Antibody substitutions against a Sphingomonas DUF4214 protein

The binder covers a mostly helical surface of the DUF4214 domain-containing protein from Sphingomonas. This surface combines an exposed loop, a helix face rich in small side chains, and an acidic patch.

Target sequence: MSRPFKREAEGSVAKALSYGASDAQALVDVCYHAVLGRAPDPAGLTAYCGMIHDRPDRETLIAMVRSIAMSEEARDYREHHLSAQERSAAR

Starting antibody Fv: VH: EVQLVQSGAEVKKPGASVKVSCKASGYTFTDSSVHWVRQAPGQGLEWIGYIVPPAGFTTYRRKFQGRVTMTADTSTSTVYMELSSLRSEDTAVYYCARYGYYPRGASGFDYWGQGTLVTVSS VL: DVQVTQSPSSLSASVGDRVTITCRSSQSLQDSYGRNFLSWYLHKPGKAPQLLIYEASTLASGVPDRFSGSGSGTDFTLTISSLQPEDFATYYCQQSAYIPFTFGQGTKVEIK

Modelled complex:
């Protein structure tokens, strides 16, 4: 049982881990779950990780989130998720 | 009602280039990636690469890197694949295919173009 | 690149036979969510390929239920429970877990 790695726990003895590739995958994964309610497919993951790797800045991350959020799938997910919350709230 | 309609057959000489179009309809063009797959005579299916509209992100199989270019025109819902420095082993039927996206992100090519025969002969 | 290898390369069968085709991957196609990125296609000369099965076992829309898929990780199977005359075709497995996507070499199913 290894302890989880954390950025603040990056001591001098910690083996250098690649933050770029791992961070990009985590960011894309979180975005897909938050916006689409699902894990990314491998083609989508590769595409957005490639965008982030090419230009690892805040503007690129925002562009990714906007691109995914503007999709028809995102709209349908939001509509179904919002409808379920409205029914629960009305109880 | 999803359709992918490709441009017609082409005959080319070695060293030339070919540009095949794939016009999409019946779905939101920017929601799905478009992939290209070919089949040479007597051979199996070979994946070439893909493009993600509208961002225009592309990835190609290594053997095609440097010879293939994929582009998308969102105003016409059309993807293009250009293959340069043609040689006889590039003779094949070229397909575009949509990677299944909604309702589930299905991880499969659920709709294909009709195919475009490209013949490279001396 | 991840290799997928089909077996057999060809087979002959009669209408009504149960047909089984296997696909083996050089690496696991299963992700941390338990999804298996393996698809099966039917391909007839002069026609575009047709998706039969995706995510190892999910039947594609409009595909007859005599087709089924099973397996996980590295070993996968397509089964046709009762072969029909229209099932004469070449079948391909295809992995989409890793870029580049790769196809098996194909299995030609011939009717006796």
């Amino acid at each position: 049982m290894s302890r989880p790695f954390k950025r603040e726990a990056e001591g001098s003895v910690a083996k250098a881990l690649s933050y770029g590739a791992s961070d990009a995958q985590a960011l894309v994964d979180v975005c897909y779950h938050a916006v689409l309610g699902r894990a990314p497919d491998p083609a989508g993951l590769t595409a957005y990780c490639g965008m982030i790797h090419d230009r690892p800045d805040r503007e690129t991350l925002i562009a990714m989130v906007r691109s995914i959020a503007m999709s028809e799938e995102a709209r349908d997910y939001r509509e179904h998720h919002l409808s379920a919350q409205e029914r629960s709230a009305a109880r | 009602e999803v359709q992918l309609v490709q441009s017609g057959a082409e005959v080319k000489k070695p060293g030339a280039s070919v540009k095949v179009s794939c016009k999409a309809s019946g779905y939101t063009f920017t929601d799905s990636s478009v992939h290209w797959v070919r089949q040479a005579p007597g051979q199996g299916l070979e994946w070439i690469g893909y493009i993600v509209p509208p961002a225009g992100f592309t990835t190609y199989r290594r053997k095609f890197q440097g010879r293939v270019t994929m582009t998308a025109d969102t105003s016409t819902s059309t993807v293009y694949m250009e293959l340069s420095s043609l040689r006889s082993e590039d003779t094949a039927v070229y397909y575009c295919a949509r990677y299944g996206y909604y309702p589930r992100g299905a991880s499969g090519f659920d709709y294909w173009g009709q195919g475009t025969l490209v013949t490279v002969s001396s | 690149d991840v290799q997928v290898t089909q077996s057999p390369s060809s087979l002959s069968a009669s209408v009504g036979d149960r047909v089984t085709i296997t696909c083996r991957s050089s690496q696991s196609l299963q992700d941390s969510y338990g999804r298996n990125f393996l698809s099966w296609y039917l391909h007839k000369p002069g026609k575009a390929p047709q998706l039969l099965i995706y995510e190892a076992s999910t039947l594609a829309s409009g595909v007859p239920d005599r087709f089924s898929g099973s397996g996980s990780g590295t070993d996968f199977t397509l089964t046709i429970s009762s072969l029909q005359p229209e099932d004469f075709a070449t079948y391909y497995c295809q992995q989409s877990a890793y870029i580049p996507f790769t196809f098996g070499q194909g299995t030609k199913v011939e009717i006796k």

Binder residues carry H: for the heavy chain or L: for the light chain, target residues have no prefix, and numbering is sequential along each chain. All structures and outcomes here are computed predictions, not laboratory measurements. Each mutant is made from and compared with the baseline, the best design so far.

1. Problem: H:Asp31 contacts Ser71 and Glu72, L:Arg35 hydrogen-bonds to the backbone of Ala39 and Pro40, and L:Phe37 rests on Pro42. After H:D31S+L:R35V+L:F37M, does the antibody bind more or less avidly? Solution: Far less avidly, by prediction. No reliable pose emerges, and the three substitutions' effects cannot be separated here.

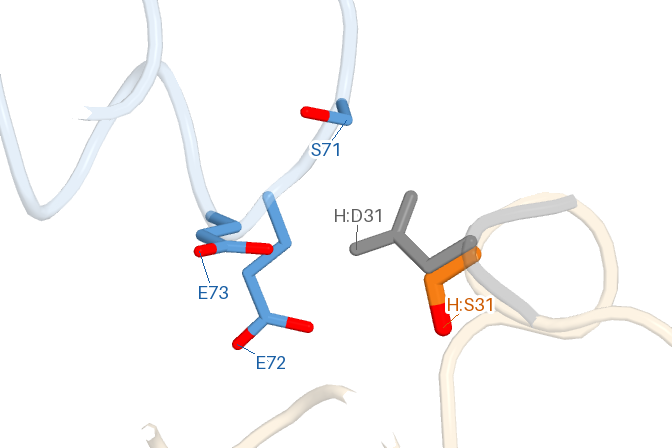
H:D31S overlaid on the baseline pose near Ser71, Glu72 and Glu73, with the old side chain gray, the new one orange and target residues blue. Each close-up shows one of several predicted models, with close polar atoms joined by dashes; the text goes by what most predictions agree on, which may be fewer bonds.

2. Problem: H:Phe57, in CDR-H2, lies against Ala47, Gly50 and Met51. Should H:F57D be avoided? Solution: Yes, predicted binding drops sharply. The antibody's placement becomes uncertain, probably because this nonpolar helix face cannot compensate for burying a carboxylate.

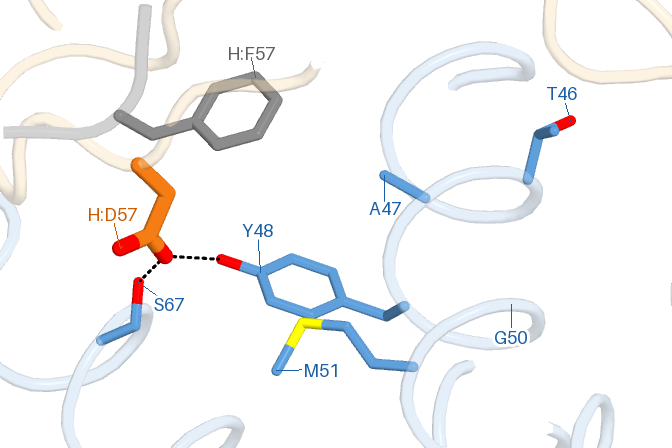
H:F57D with Ala47, Gly50 and Met51.

3. Problem: H:Asp31 meets Ser71 and Glu72, H:Tyr101 grazes Arg38 and Glu73, and H:Gly105 has no steady partner. True or false: with H:D31H+H:Y101R+H:G105E, the antibody no longer binds as well as the baseline. Solution: True, it is predicted to bind much less well. Without a dependable pose, the contacts cannot show which substitution is responsible.

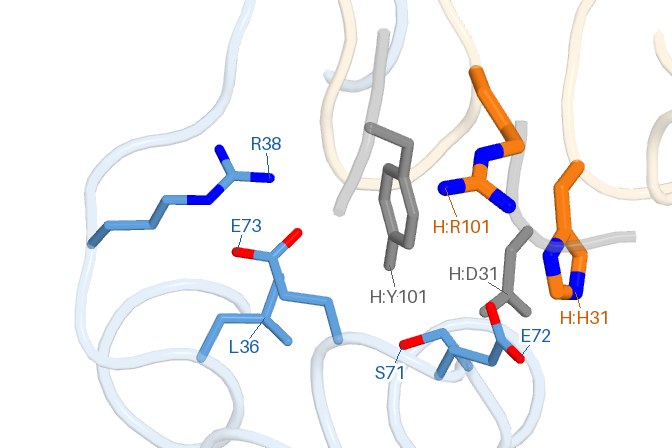
H:D31H and H:Y101R with Arg38, Ser71, Glu72 and Glu73.

4. Problem: L:Arg35, in CDR-L1, hydrogen-bonds to the target loop at Ala39 and Pro40. Which binds more tightly, the L:R35V mutant or the baseline? Solution: The baseline, by a wide predicted margin. This substitution alone leaves the pose unresolved, so it could account for mutant 1. Valine's short side chain donates no hydrogen bonds, which likely releases the loop backbone.

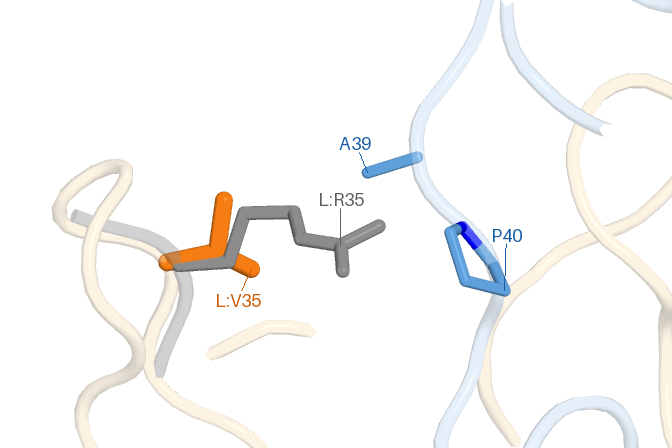
L:R35V overlaid on the baseline pose, with Ala39 and Pro40.

5. Problem: H:Val52, in CDR-H2, only just reaches Ala47. Does H:V52F help or hurt? Solution: It helps predicted binding greatly, and this mutant becomes the baseline. The ring packs against Ala47 and Tyr48, and a shift in pose brings H:Ala55 onto the same pair and H:Phe57 onto Thr46. Phenylalanine probably fills a nonpolar gap that valine leaves open.

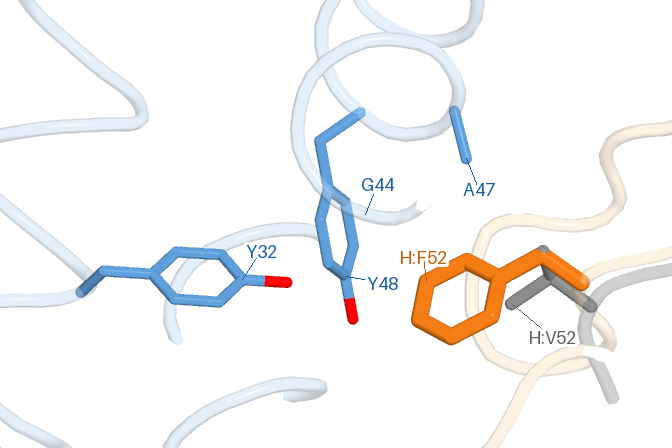
H:V52F with Tyr32, Gly44, Ala47 and Tyr48.

6. Problem: H:Gly108, in CDR-H3, makes no lasting target contact. After H:G108F, is binding more or less avid? Solution: Less avid, as modelled. The ring finds no steady target partner either, but the pose moves. H:Tyr99 gains contacts with Asp41 and Ala43, and H:Arg104 with Gly37, while H:Ala55 leaves Ala47 and Tyr48 and H:Asp31 loses a hydrogen bond to the Glu73 backbone. The added bulk may act indirectly by reshaping CDR-H3.

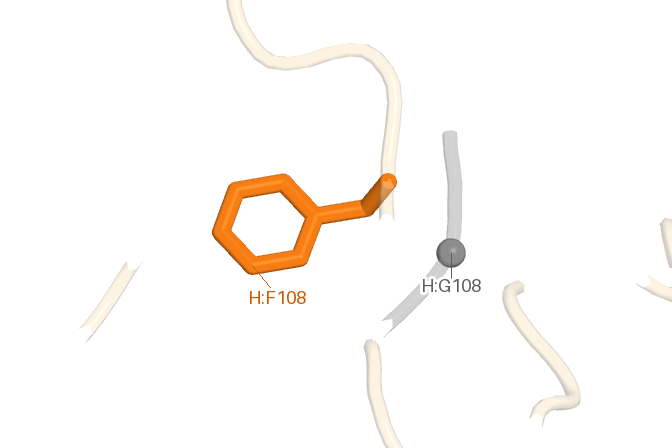
H:G108F, with no target residue near enough to draw.

7. Problem: H:Tyr101, in CDR-H3, now leans on Arg38. Should H:Y101E be avoided? Solution: Yes, computed binding falls steeply, leaving no trustworthy pose. Although glutamate could in principle pair with arginine, the ring's broad packing surface seems to matter more than an opposite charge.

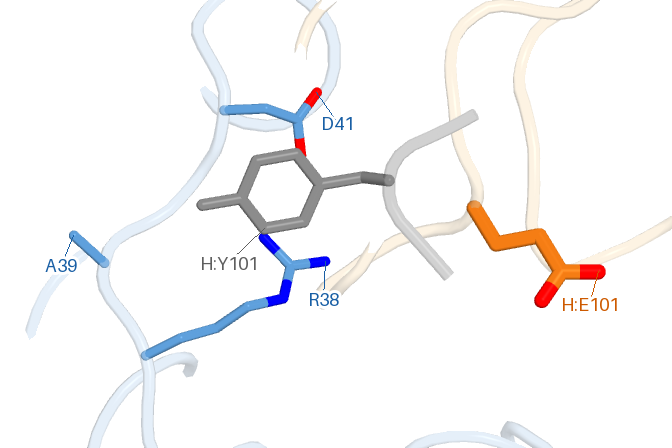
H:Y101E overlaid on the baseline pose, with Arg38, Ala39 and Asp41.

8. Problem: H:Asp31 hydrogen-bonds to the backbone of Glu72 and Glu73, H:Tyr99 touches Asp41, and L:Ile99 touches Thr46. True or false: H:D31L+H:Y99L+L:I99L binds less well than the baseline. Solution: True, and the predicted loss is large. No clear pose forms. Leucine at H:31 may be poorly suited to the acidic patch, but that effect is not isolated.

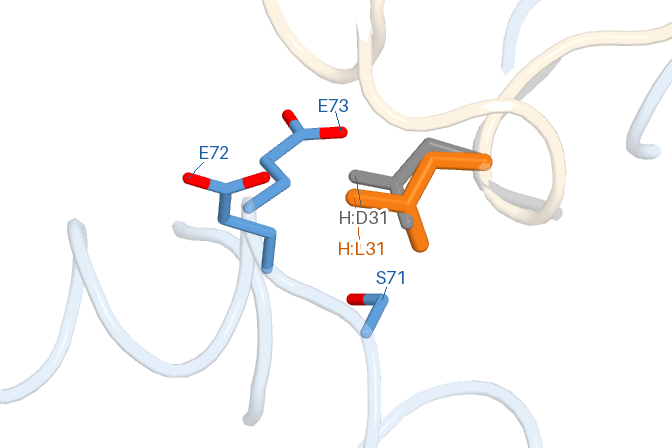
H:D31L overlaid on the baseline pose, with Ser71, Glu72 and Glu73.

9. Problem: H:Phe57 covers Thr46, Ala47 and Gly50, while H:Tyr99 meets Asp41 and H:Tyr101 meets Arg38. Compare H:F57I+H:Y99H+H:Y101R with the baseline: which binds more tightly? Solution: The baseline is expected to, by far. The mutant cannot be placed reliably, perhaps because three packing surfaces change at once.

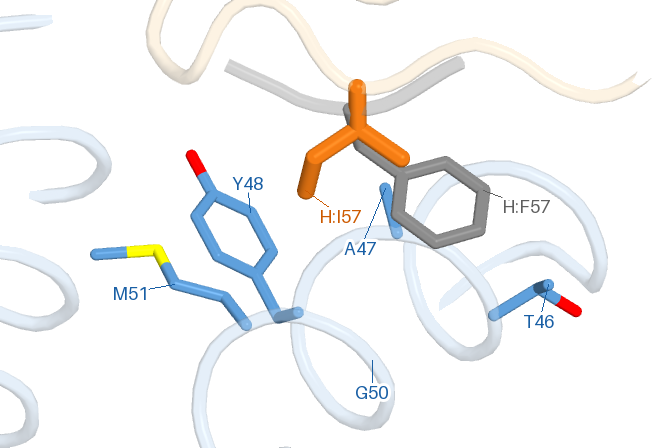
H:F57I with Thr46, Ala47 and Gly50.

10. Problem: L:Ile99, in CDR-L3, sits against Thr46. Does L:I99L help or hurt? Solution: It hurts predicted binding. Leucine still reaches Thr46, but H:Ala55 loses Ala47. Moving the side chain's branch point may disturb the fit along this helix.

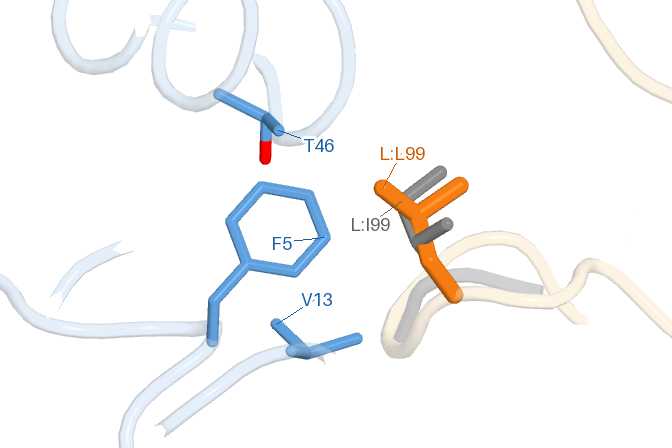
L:I99L with Phe5, Val13 and Thr46, the baseline overlaid on the new pose.

11. Problem: H:Tyr102, in CDR-H3, lies across Glu72, Glu73 and Asp76 and hydrogen-bonds to the Glu72 backbone. After H:Y102K, does the antibody bind more or less avidly? Solution: Less avidly, by prediction. Lysine keeps only the packing against Glu72, and H:Asp31 loses its bond to Glu73. Even on an acidic patch, positive charge apparently cannot replace the ring and hydroxyl.

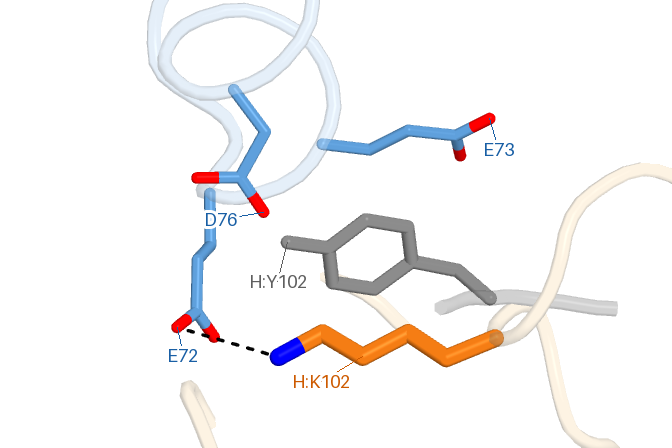
H:Y102K with Glu72, Glu73 and Asp76.

12. Problem: H:Thr28 hydrogen-bonds to Glu72, H:His35 brushes Ala43, and H:Tyr50 holds Ala43 through packing and a backbone hydrogen bond. Should H:T28G+H:H35Y+H:Y50H be avoided? Solution: Yes, modelled binding is much weaker. H:Gly28 and H:Tyr35 scarcely reach Glu72 and Ala43, respectively, and H:His50 has no steady contact. The shifted pose brings L:Phe101 onto Ala43 but costs H:Ala55 and H:Tyr99 their packing. The missing hydrogen bonds plausibly contribute, though no single substitution can be blamed.

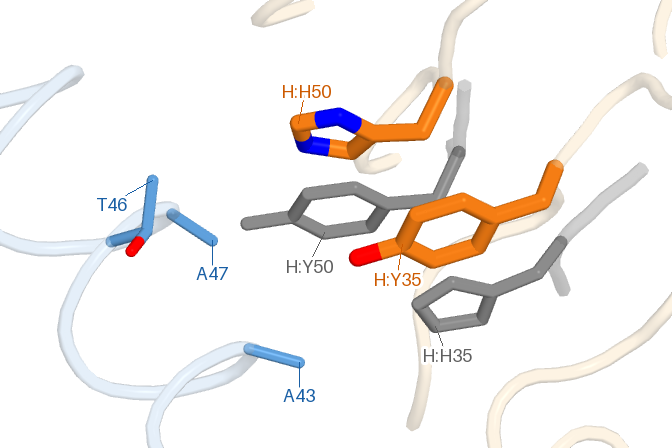
H:Y50H and H:H35Y with Ala43, Thr46 and Ala47.

13. Problem: H:Tyr102 spans Glu72, Glu73 and Asp76. True or false: H:Y102A binds less well than the baseline. Solution: True, far less well in the prediction. Alanine merely skims Arg38 and Glu73, the pose shifts, and H:Ala55 loses Ala47. The milder loss with lysine suggests that a long side chain preserves some of tyrosine's packing.

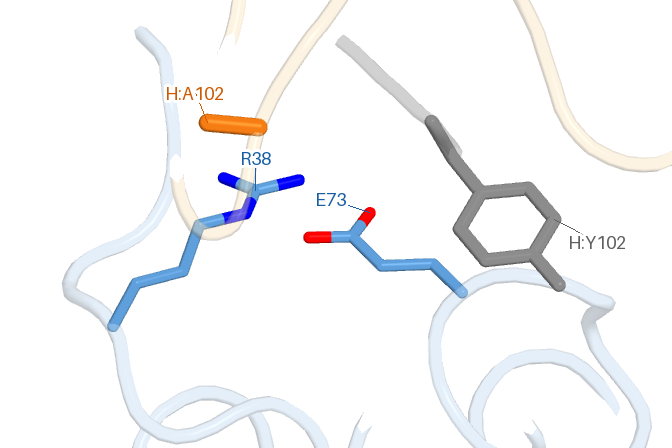
H:Y102A with Arg38 and Glu73, the baseline overlaid on the new pose.

14. Problem: H:Phe52 contacts Ala47 and Tyr48, H:Tyr101 contacts Arg38, and L:Phe37 contacts Pro42. Which binds more tightly, H:F52Y+H:Y101M+L:F37Y or the baseline? Solution: The baseline, with a large computed advantage. The mutant has no settled pose. Burying new hydroxyls or losing the ring beside Arg38 could each be costly.

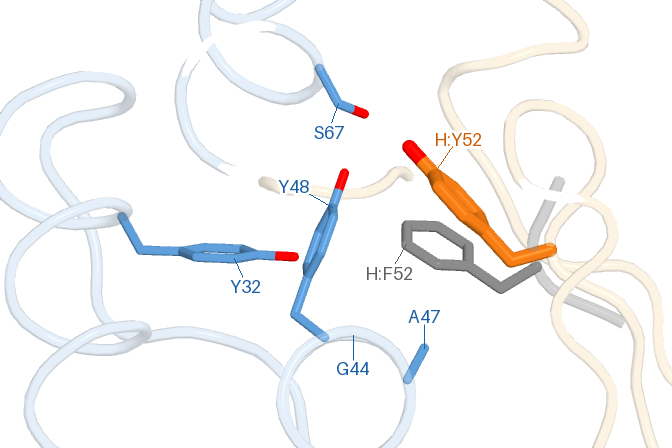
H:F52Y overlaid on the baseline pose, with Gly44, Ala47 and Tyr48.

15. Problem: H:Ser33, in CDR-H1, lightly touches Ala43. Does H:S33D help or hurt? Solution: It hurts predicted binding badly, and no convincing pose remains. Aspartate may be too large or too costly to bury here, and the target's Asp41 might repel it.

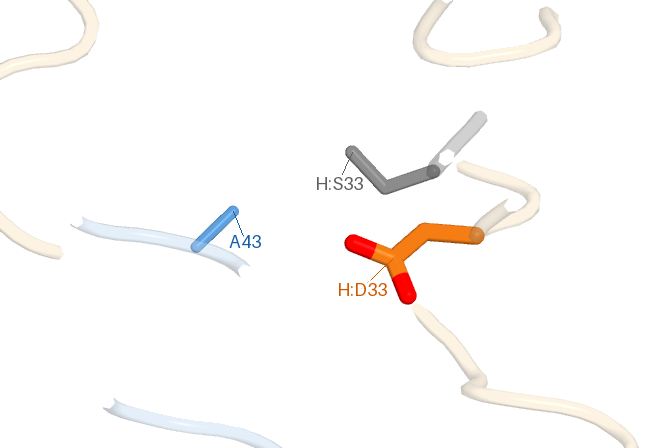
H:S33D with Ala43.

16. Problem: H:Val34 in CDR-H1 and H:Pro53 in CDR-H2 lack steady target contacts, while H:Tyr99 in CDR-H3 rests on Asp41. After H:V34I+H:P53L+H:Y99Q, is binding more or less avid? Solution: More avid, as modelled, and all three substitutions enter the baseline. H:Gln99 hydrogen-bonds to Asp41, while H:Ile34 and H:Leu53 remain without steady contacts. The pose shifts, bringing H:Phe52 onto Gly44 and L:Arg35 near the like-charged Arg38, while H:Asp31 and H:Ala55 lose some contacts. An amide plausibly suits Asp41, but the other two substitutions may contribute by adjusting the loops.

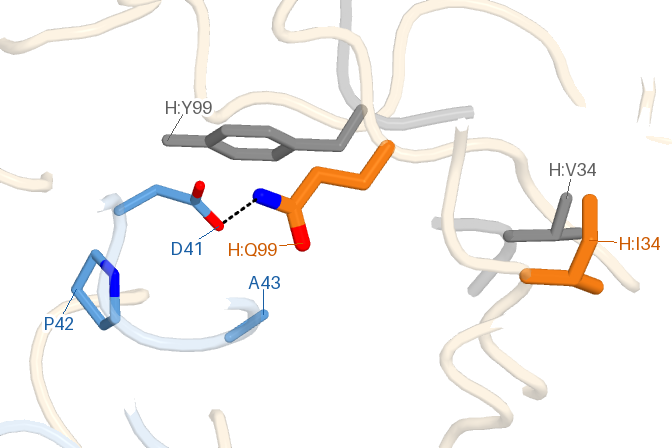
H:Y99Q and H:V34I with Asp41, Pro42 and Ala43.

17. Problem: L:Ile99 still packs against Thr46. Should L:I99K be avoided? Solution: Yes, predicted binding drops severely, and the pose becomes uncertain. Together with the leucine result, this suggests a shape-sensitive site that tolerates a flexible, charged side chain poorly.

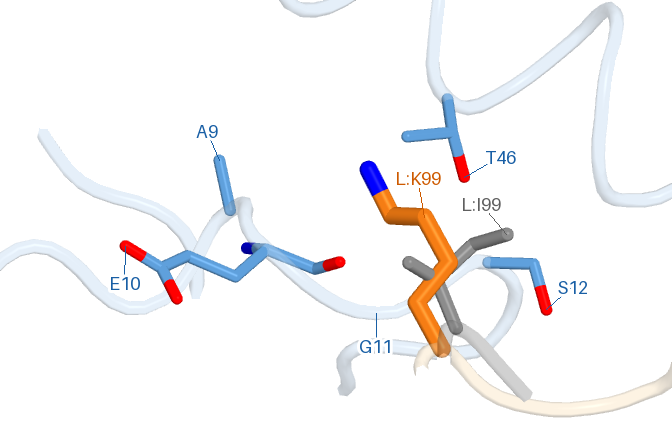
L:I99K overlaid on the baseline pose, with Glu10, Ser12 and Thr46.

The best design overall is mutant 16, which carries H:V34I+H:V52F+H:P53L+H:Y99Q and is predicted to bind far better than the start.

Final sequence: VH: EVQLVQSGAEVKKPGASVKVSCKASGYTFTDSSIHWVRQAPGQGLEWIGYIFLPAGFTTYRRKFQGRVTMTADTSTSTVYMELSSLRSEDTAVYYCARQGYYPRGASGFDYWGQGTLVTVSS VL: DVQVTQSPSSLSASVGDRVTITCRSSQSLQDSYGRNFLSWYLHKPGKAPQLLIYEASTLASGVPDRFSGSGSGTDFTLTISSLQPEDFATYYCQQSAYIPFTFGQGTKVEIK

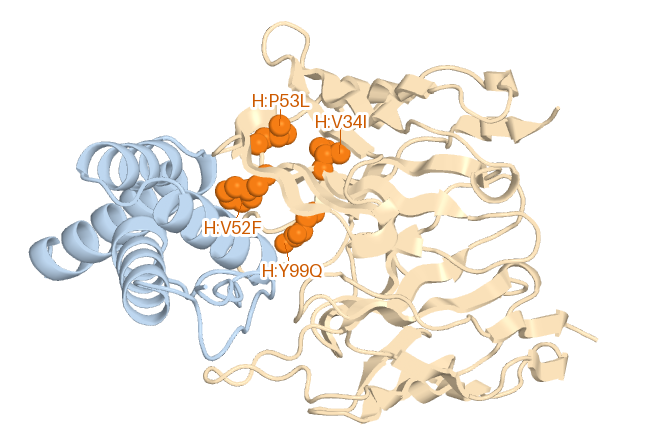
The final complex, with the target pale blue, the binder pale orange and side chains that differ from the start as orange spheres.

What does this target want from a binder? On the helix from Ala43 to Met51, the predictions favor fitted nonpolar side chains: phenylalanine at H:52 and H:57, and isoleucine at L:99. Along the loop, they favor arginine at L:35 for backbone hydrogen bonds and tyrosine at H:101, near Arg38. Glutamine at H:99 appears to suit Asp41, though it is only tested alongside other substitutions. At the acidic patch, they prefer tyrosine at H:102 to lysine or alanine. H:Thr28, H:Asp31, H:Tyr50, H:Arg104 and L:Tyr33 add modelled hydrogen bonds, and L:Phe37 covers Pro42, but none is tested alone.

The predictions argue against aspartate at H:33 or H:57, lysine at L:99, a bulky ring at H:108, and trading a packed aromatic side chain for a charge merely because the target carries the opposite one.